# Side-chain swaps in a minibinder against a Parasphingorhabdus beta/gamma crystallin

The surface that the binder covers on this beta/gamma crystallin from Parasphingorhabdus is one face of a helix, together with a neighbouring strand and nearby loops. It is largely hydrophobic, with polar groups at its edge. All structures and outcomes here are computed, so each change in binding is a prediction rather than a measurement.

Target sequence: MKKAAMKIIAALGILSLPTPALAYHTVRVGDASQIKFVISGNRVYLRNLDSFDSNWLGCCYNYWMDLTTETGKSQYAYFLLRYASGESIDLLVNDRTQPGAIYHLGNFM

Starting sequence of the 91-residue minibinder: SNKKEILKTPEIALELLYDLIEGSSDKRLKKKAKKAAKVMIRKFAADAEEYGVDFDLEDFEDDFDDSEEGLKKFAKKLKALLKKIKKKMNQ

Folding the sequences together gives this model.
Amino acid sequence: MKKAAMKIIAALGILSLPTPALAYHTVRVGDASQIKFVISGNRVYLRNLDSFDSNWLGCCYNYWMDLTTETGKSQYAYFLLRYASGESIDLLVNDRTQPGAIYHLGNFM
Amino acid sequence: SNKKEILKTPEIALELLYDLIEGSSDKRLKKKAKKAAKVMIRKFAADAEEYGVDFDLEDFEDDFDDSEEGLKKFAKKLKALLKKIKKKMNQ
């Protein structure tokens, strides 16, 4: 008759693994007609995103739609439709603390 | 140079909206594109006039109906404006 009542105390150290930060920041603008934009070179710069979320950089050349690309032209067309109607628009960038092109836009929040 | 760059953004905007009016099968999208084109024409008119392009705003202030015929009439005028802009960009 074998009695093996062994309780193994396994001390598992739970290591906290670093999680890489997700790259996207989003702002919702409730009335896209309030977005100020300026035309320079092949870019449409959005000048006042900090007016809608103060964590975003201010005026005037930090965020843009790149008119040299089909993606940027499509973004501009969508932006124009929302701007003219005064509907809401969601704008995504990779990092709102750095200048950069709009990564994605839509009505998804 | 600067004239060409200043006119490029309204030229691209209005061309994209023209393409939506002509190419879409969605009547709601055509209506929105027409409304957006009217807004952009007014917004860009002062800058365009400074660089020698008369947008002829009266041609676009009319209330074109949203029938297929009305949208085609609006698109025809928008195409004519685009031709004027492109011609001036190349001078």

The target helix presents Lys73, Tyr76, Ala77, Leu80, Leu81, Tyr83 and Ala84. The strand adds Phe37 and Ile39, and the loops supply Gly41, Asn42 and Leu67. The binder lays its first two helices across this patch. Each candidate is made from, and compared with, the parent sequence, meaning the best design up to that point.

## T9N, E11Y and R28E

Binder Thr9, in helix 1, rests against target Ile39 and Tyr76, while binder Glu11 (helix 1) and Arg28 (helix 2) have no lasting contact with the target. With all three swaps, binding is expected to increase relative to the starting design, and this candidate becomes the parent sequence.

Binder Asn9 keeps the contact with target Ile39, and the other two positions remain off the interface. An asparagine amide offers different hydrogen bonds from a threonine hydroxyl, but no single swap can be credited.

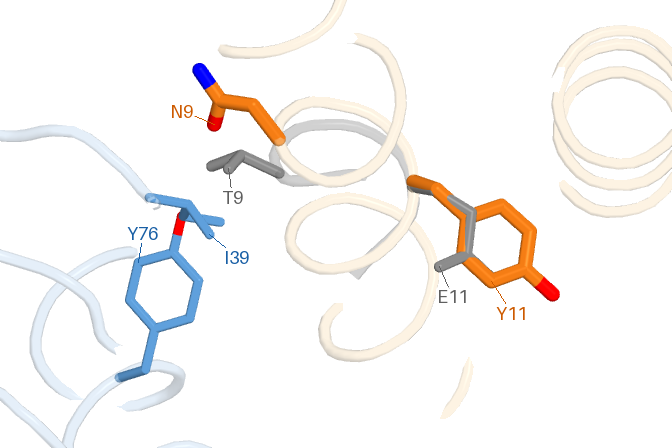
T9N and E11Y, with the old binder laid onto the new pose, old side chains in gray, new ones in orange, and target Ile39 and Tyr76 in blue. Throughout, dashed lines are the polar contacts of just the one model drawn; a bond that most other predictions lack is treated as absent in the text.

## L16W

Binder Leu16, in helix 1, lies against target Tyr76. Swap in tryptophan and the design ends up a far weaker binder in the prediction. No reliable bound arrangement emerges, possibly because the indole is too large to fit between the facing helices. Leucine stays.

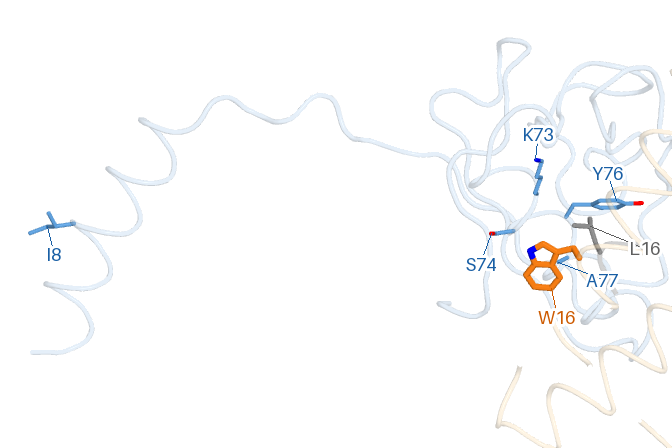
L16W with target Lys73, Ser74, Tyr76 and Ala77.

## L16A

This swap trims the same binder leucine, the partner of target Tyr76, to a methyl group. Note on L16A: it leaves predicted affinity about as it is, and the parent sequence is retained.

Binder Ala16 only grazes target Leu80. Binder Ile12 and Lys43 pick up target Ile39 and Tyr83 respectively, while binder Lys8 loses its hydrogen bond to target Asn42. These adjustments may offset the missing leucine.

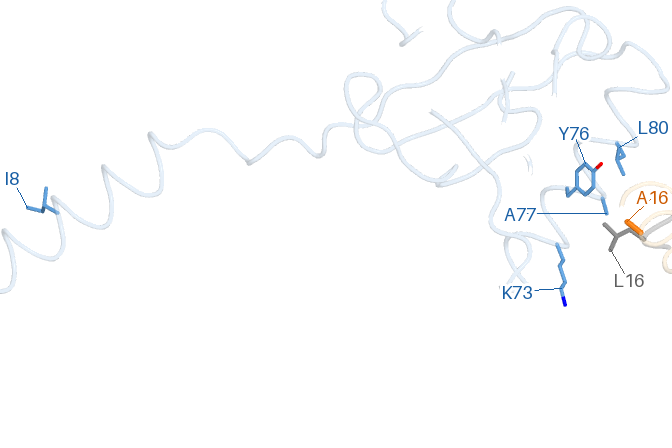
L16A with target Lys73, Tyr76, Ala77 and Leu80.

## K27P

Binder Lys27, in helix 2, makes no persistent contact with the target. Versus the parent sequence, K27P is predicted to bind better, and it is carried forward.

The proline does not engage the target either, so contacts do not explain the gain. Proline restricts the backbone and often suits the first turn of a helix, so it may steady the start of helix 2.

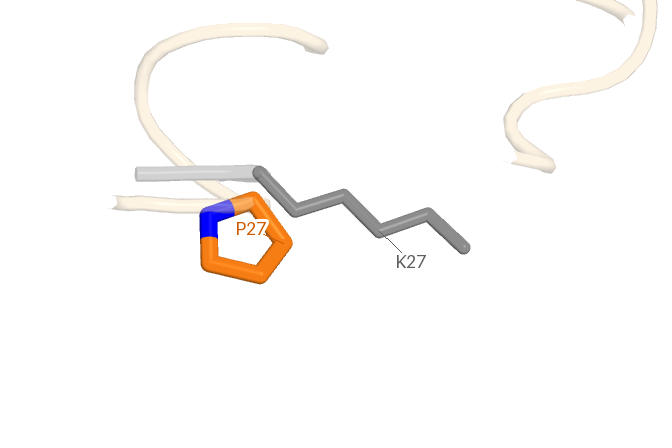
K27P, with no target residue near enough to be drawn.

## K43M

Binder Lys43, in helix 2, brushes target Phe37 and Tyr83. Once methionine takes its place, binding is expected to fall sharply relative to the parent sequence, and the swap is dropped.

Binder Met43 settles against target Phe37, and binder Lys32 gains a salt bridge to target Glu87. However, binder Ile12 and Leu16 lose target Tyr76, and binder Leu17 loses target Leu80. Closer contact along helix 2 may come at the price of tilting helix 1 away.

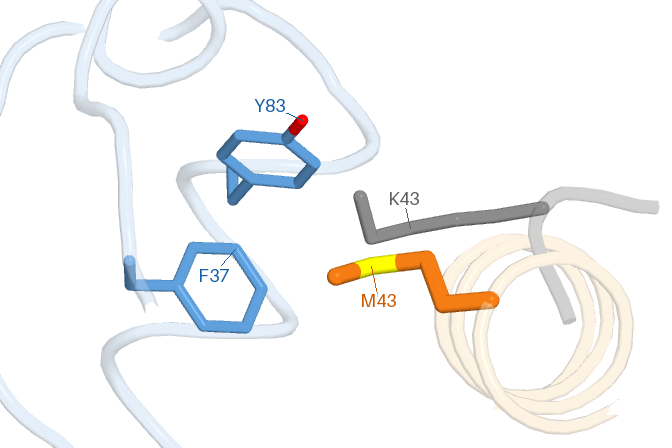
K43M beside target Phe37 and Tyr83.

## N9T, L20V and M40V

In binder helix 1, Asn9 touches target Ile39 and Leu20 touches target Leu81. Binder Met40, in helix 2, spans target Leu80 and Tyr83. Make all three swaps and the modelled binder ends up far weaker, so none is kept.

The candidate cannot be placed on the target with confidence. All three new residues are short and beta-branched, which could cost both reach and helix stability, but their effects cannot be separated.

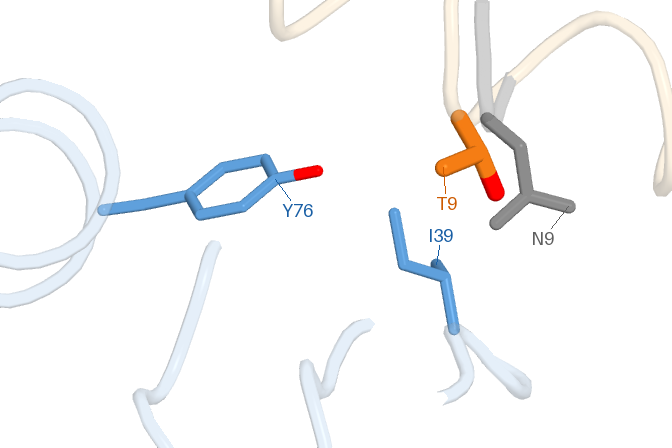
N9T laid onto the earlier design's pose, with target Ile39 and Tyr76.

## M40Q

Here binder Met40, which covers target Leu80 and Tyr83, changes alone. Note on M40Q: it greatly weakens predicted affinity, and methionine stays.

Binder Gln40 holds target Leu80 but gives up target Tyr83, which binder Val39 now touches. Glutamine is about as long as methionine, so the likely problem is a polar amide shedding its water to lie on a hydrophobic surface.

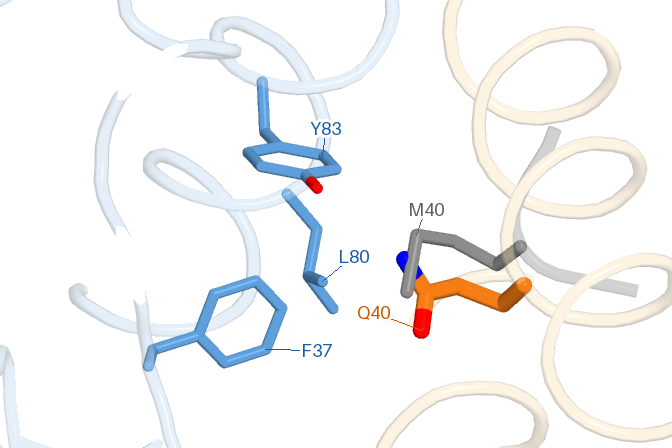
M40Q with target Phe37, Leu80 and Tyr83.

## V39L

Binder Val39, in helix 2, sits on target Ala84. Versus the parent sequence, V39L is computed to bind far worse and is set aside.

The leucine still reaches target Ala84, but binder Ala36, one turn away, loses target Leu81. The longer side chain probably props helix 2 off the surface.

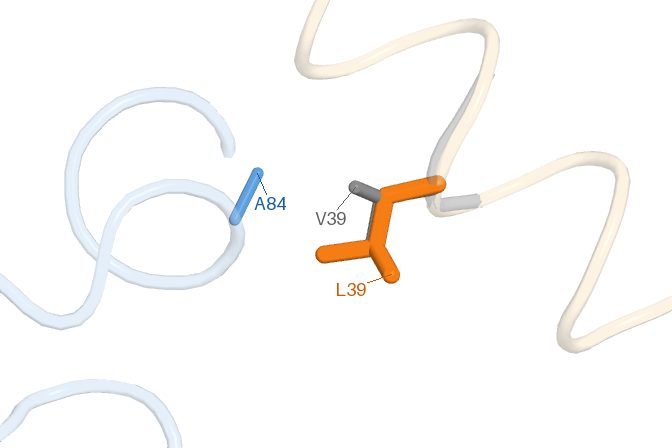
V39L at target Ala84, with the old binder laid onto the new pose.

## F44Y

Binder Phe44, in helix 2, touches target Ile39 in the starting design but has no consistent partner in the parent sequence. Once it becomes tyrosine, binding is expected to increase, and F44Y joins the parent sequence.

Binder Tyr44 makes only glancing contact with target Phe37 and Tyr76. Its hydroxyl may suit a partly exposed rim while the ring stays near these aromatics, though such light contacts explain little.

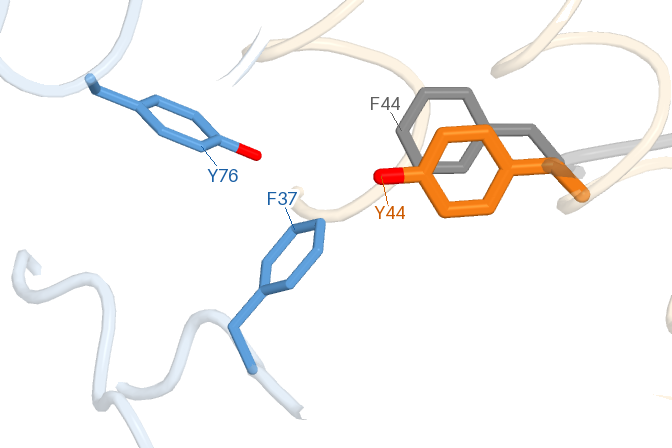
F44Y with target Phe37 and Tyr76.

## L16F, V39A and K43A

Binder Leu16, Val39 and Lys43 lie against target Tyr76, Ala84 and Tyr83 respectively. Swap in phenylalanine and two alanines, and the candidate ends up a far weaker predicted binder. The parent sequence stands.

No dependable pose is found. The ring could crowd helix 1 while the alanines strip packing from helix 2, but the loss cannot be assigned to any one swap.

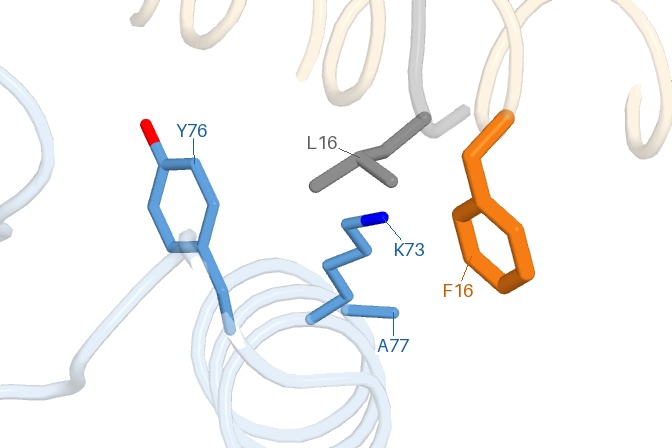
L16F with target Lys73, Tyr76 and Ala77.

## A36G

The methyl group of binder Ala36, in helix 2, meets target Leu81. Note on A36G: it severely weakens computed affinity and is not kept.

The binder's placement becomes uncertain. Glycine removes the methyl and makes a helix more flexible, and either effect could undermine a close fit.

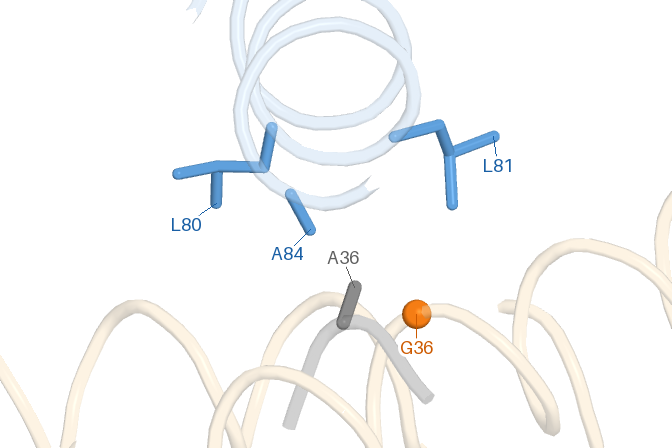
A36G with target Leu80, Leu81 and Ala84.

## E5M

Binder Glu5, early in helix 1, hydrogen-bonds to the backbone of target Gly41. Versus the parent sequence, E5M is predicted to bind far worse, so glutamate remains.

Binder Met5 finds no regular partner on the target. Methionine is a poor substitute for a carboxylate as a hydrogen-bond acceptor, and the loss suggests that this bond helps secure the end of the helix.

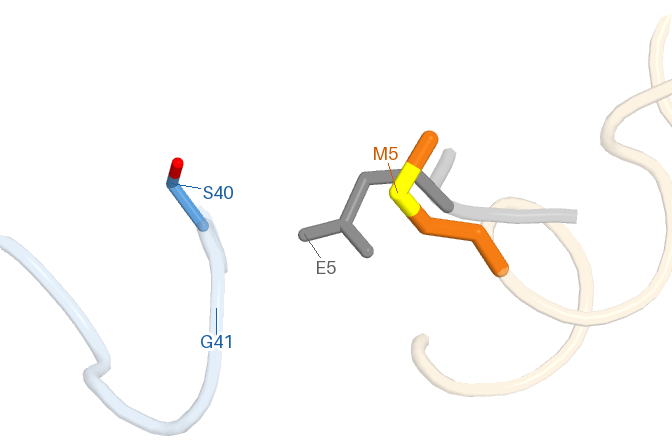
E5M beside target Ser40 and Gly41.

## I12L

Binder Ile12, in helix 1, nestles among target Ile39, Leu67 and Tyr76. With leucine in its place, binding is expected to decrease relative to the parent sequence, which is retained.

Binder Leu12 keeps only target Ile39. The two isomers differ in where they branch, so shape seems to be what lets isoleucine reach the target's strand, loop and helix together.

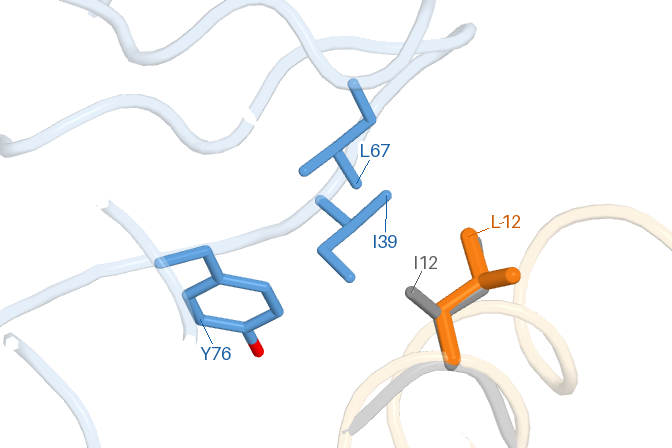
I12L among target Ile39, Leu67 and Tyr76.

## I12V, M40L and K73R

Binder Ile12 contacts target Ile39, Leu67 and Tyr76, and binder Met40 contacts target Leu80 and Tyr83. The binder's own Lys73, in helix 3, has no stable target contact. Swap all three and the binder ends up far weaker in the prediction, so the candidate is dropped.

Binder Val12 loses target Leu67, binder Leu40 loses target Leu80, and binder Arg73 stays unengaged. Binder Ala13 and Leu17 also part from target Tyr76 and Leu80 respectively. Small packing losses may add up, although no swap is isolated here.

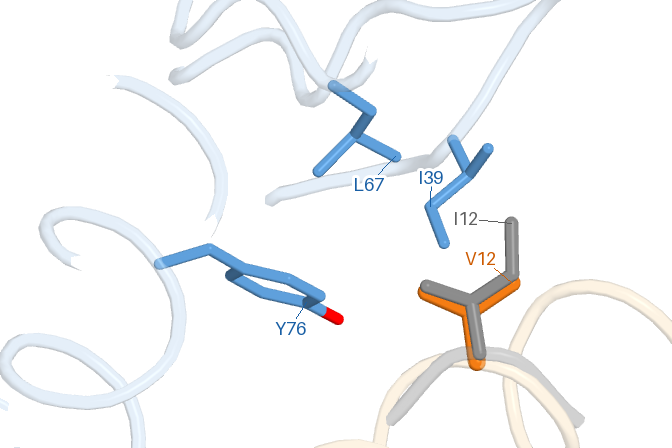
I12V among target Ile39, Leu67 and Tyr76.

## V39N

Binder Val39, the partner of target Ala84, becomes a polar residue of similar size. Note on V39N: it strongly weakens predicted affinity, and valine stays.

The complex has no well-defined arrangement. A plausible reason is that the target's methyl group offers the amide no hydrogen bond to replace those it makes with water.

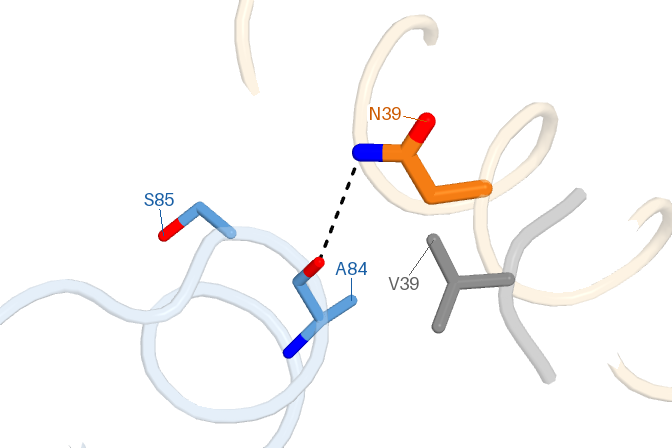
V39N beside target Ala84 and Ser85.

## V39I

This swap adds one carbon to binder Val39, over target Ala84, and preserves its beta branch. Versus the parent sequence, V39I is modelled to bind far worse and is discarded.

The isoleucine still touches target Ala84, so the contacts do not account for the drop. Taken with V39L, it suggests little room for anything larger than valine.

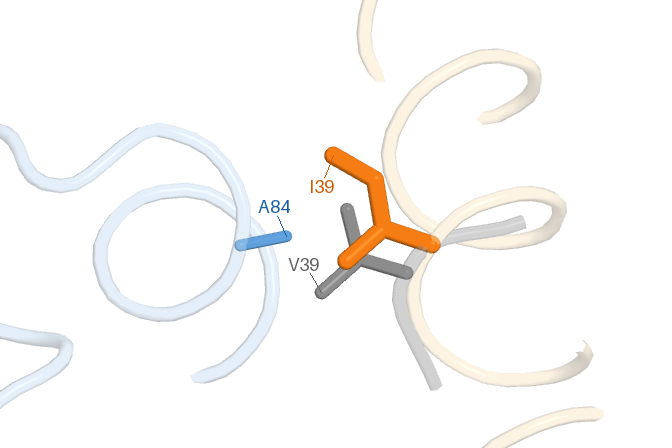
V39I at target Ala84.

## A13L

Binder Ala13, in helix 1, tucks against target Tyr76 and Leu80. Once leucine is introduced, binding is expected to decrease steeply relative to the parent sequence, and alanine is kept.

No trustworthy pose results. The alanine probably sits where the helices approach closely, leaving no space for a longer side chain.

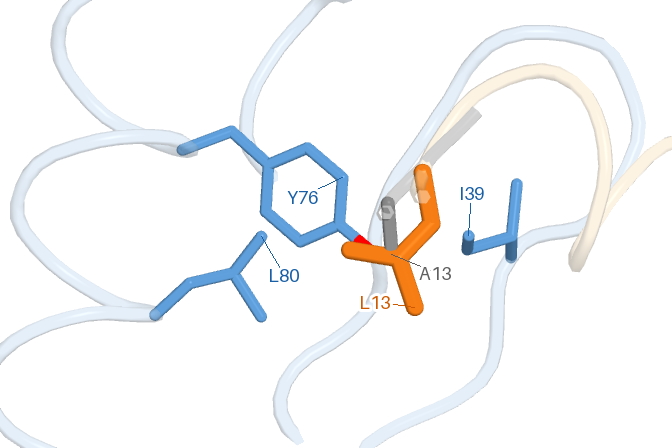
A13L with target Ile39, Tyr76 and Leu80.

## L20W

Binder Leu20, in helix 1, leans on target Leu81. Swap in tryptophan and the design ends up a far weaker binder by computation, leaving the parent sequence unchanged.

Binder Trp20 spreads over target Ala77, Tyr78 and Leu81. Binder Lys8 gains a hydrogen bond to target Asn42, and binder Leu16 and Lys32 reach target Lys73 and Leu81 respectively. Yet binder Asn9 loses its hydrogen bond to the backbone of target Ile39, and binder Ala13 loses target Leu80. The ring appears to shift helix 1, trading well-fitted contacts for less useful ones.

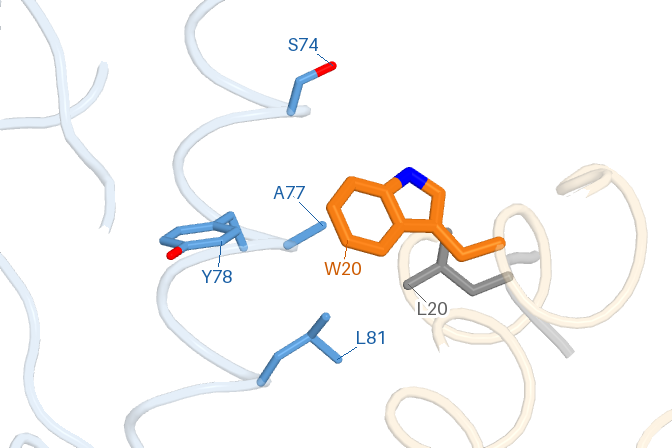
L20W with target Ser74, Ala77, Tyr78 and Leu81.

## A13F

Binder Ala13, against target Tyr76 and Leu80, now receives an aromatic ring. Note on A13F: it greatly weakens predicted affinity and is not adopted.

The bound position is unresolved. As with leucine, excess bulk is the likely cause, outweighing any chance of stacking with target Tyr76.

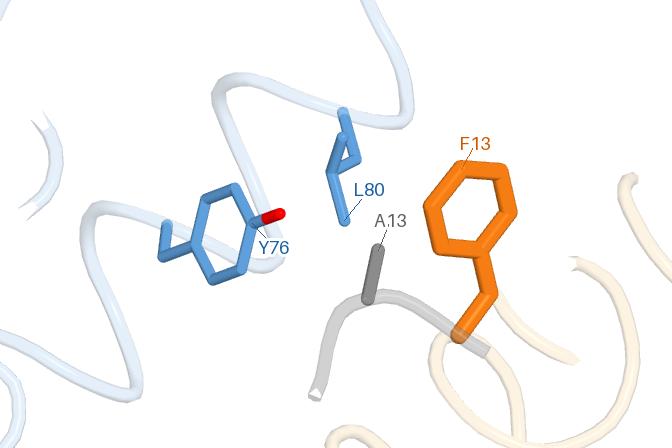
A13F with target Tyr76 and Leu80.

## The final design: T9N, E11Y, K27P, R28E and F44Y

The best design overall is the F44Y candidate, which inherits T9N, E11Y, R28E and K27P. It is predicted to bind far better than the starting design, and its interface is modelled with confidence.

Final sequence: SNKKEILKNPYIALELLYDLIEGSSDPELKKKAKKAAKVMIRKYAADAEEYGVDFDLEDFEDDFDDSEEGLKKFAKKLKALLKKIKKKMNQ

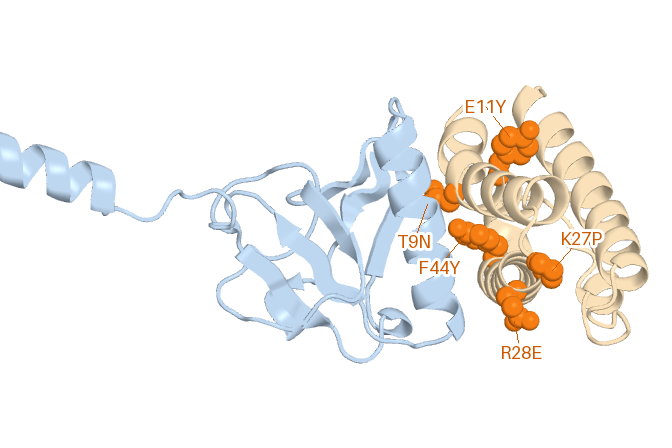
The whole final complex, with the target in pale blue, the binder in pale orange and the side chains that differ from the start as orange spheres.

## What this target wants from a binder

The predictions favor a hydrophobic face with closely matched side-chain sizes. On binder helix 1, Ile12 bridges target Ile39, Leu67 and Tyr76, and a small Ala13 fits against target Tyr76 and Leu80. Binder Leu16, Leu17 and Leu20 follow along target Tyr76, Leu80 and Leu81, with alanine tolerated at position 16. On binder helix 2, the favored set is Ala36 against target Leu81, Val39 against target Ala84, Met40 across target Leu80 and Tyr83, and Lys43 along target Tyr83.

At the edge, the predictions favor polar side chains that reach the target's backbone. Binder Glu5 and Lys8 hydrogen-bond to target Gly41, and binder Asn9 to target Ile39, although only Glu5 is tested alone. The predicted gains come from around the hydrophobic centre or away from it: binder Tyr44, Pro27, and the group of Asn9, Tyr11 and Glu28.

The changes to avoid in the binder are added bulk at positions 13, 16, 20 and 39, polar amides at 39 and 40, glycine at 36, leucine at 12, and methionine at 5 or 43. A new contact can cost existing ones elsewhere, and the predictions favor side chains that let both binder helices stay seated together.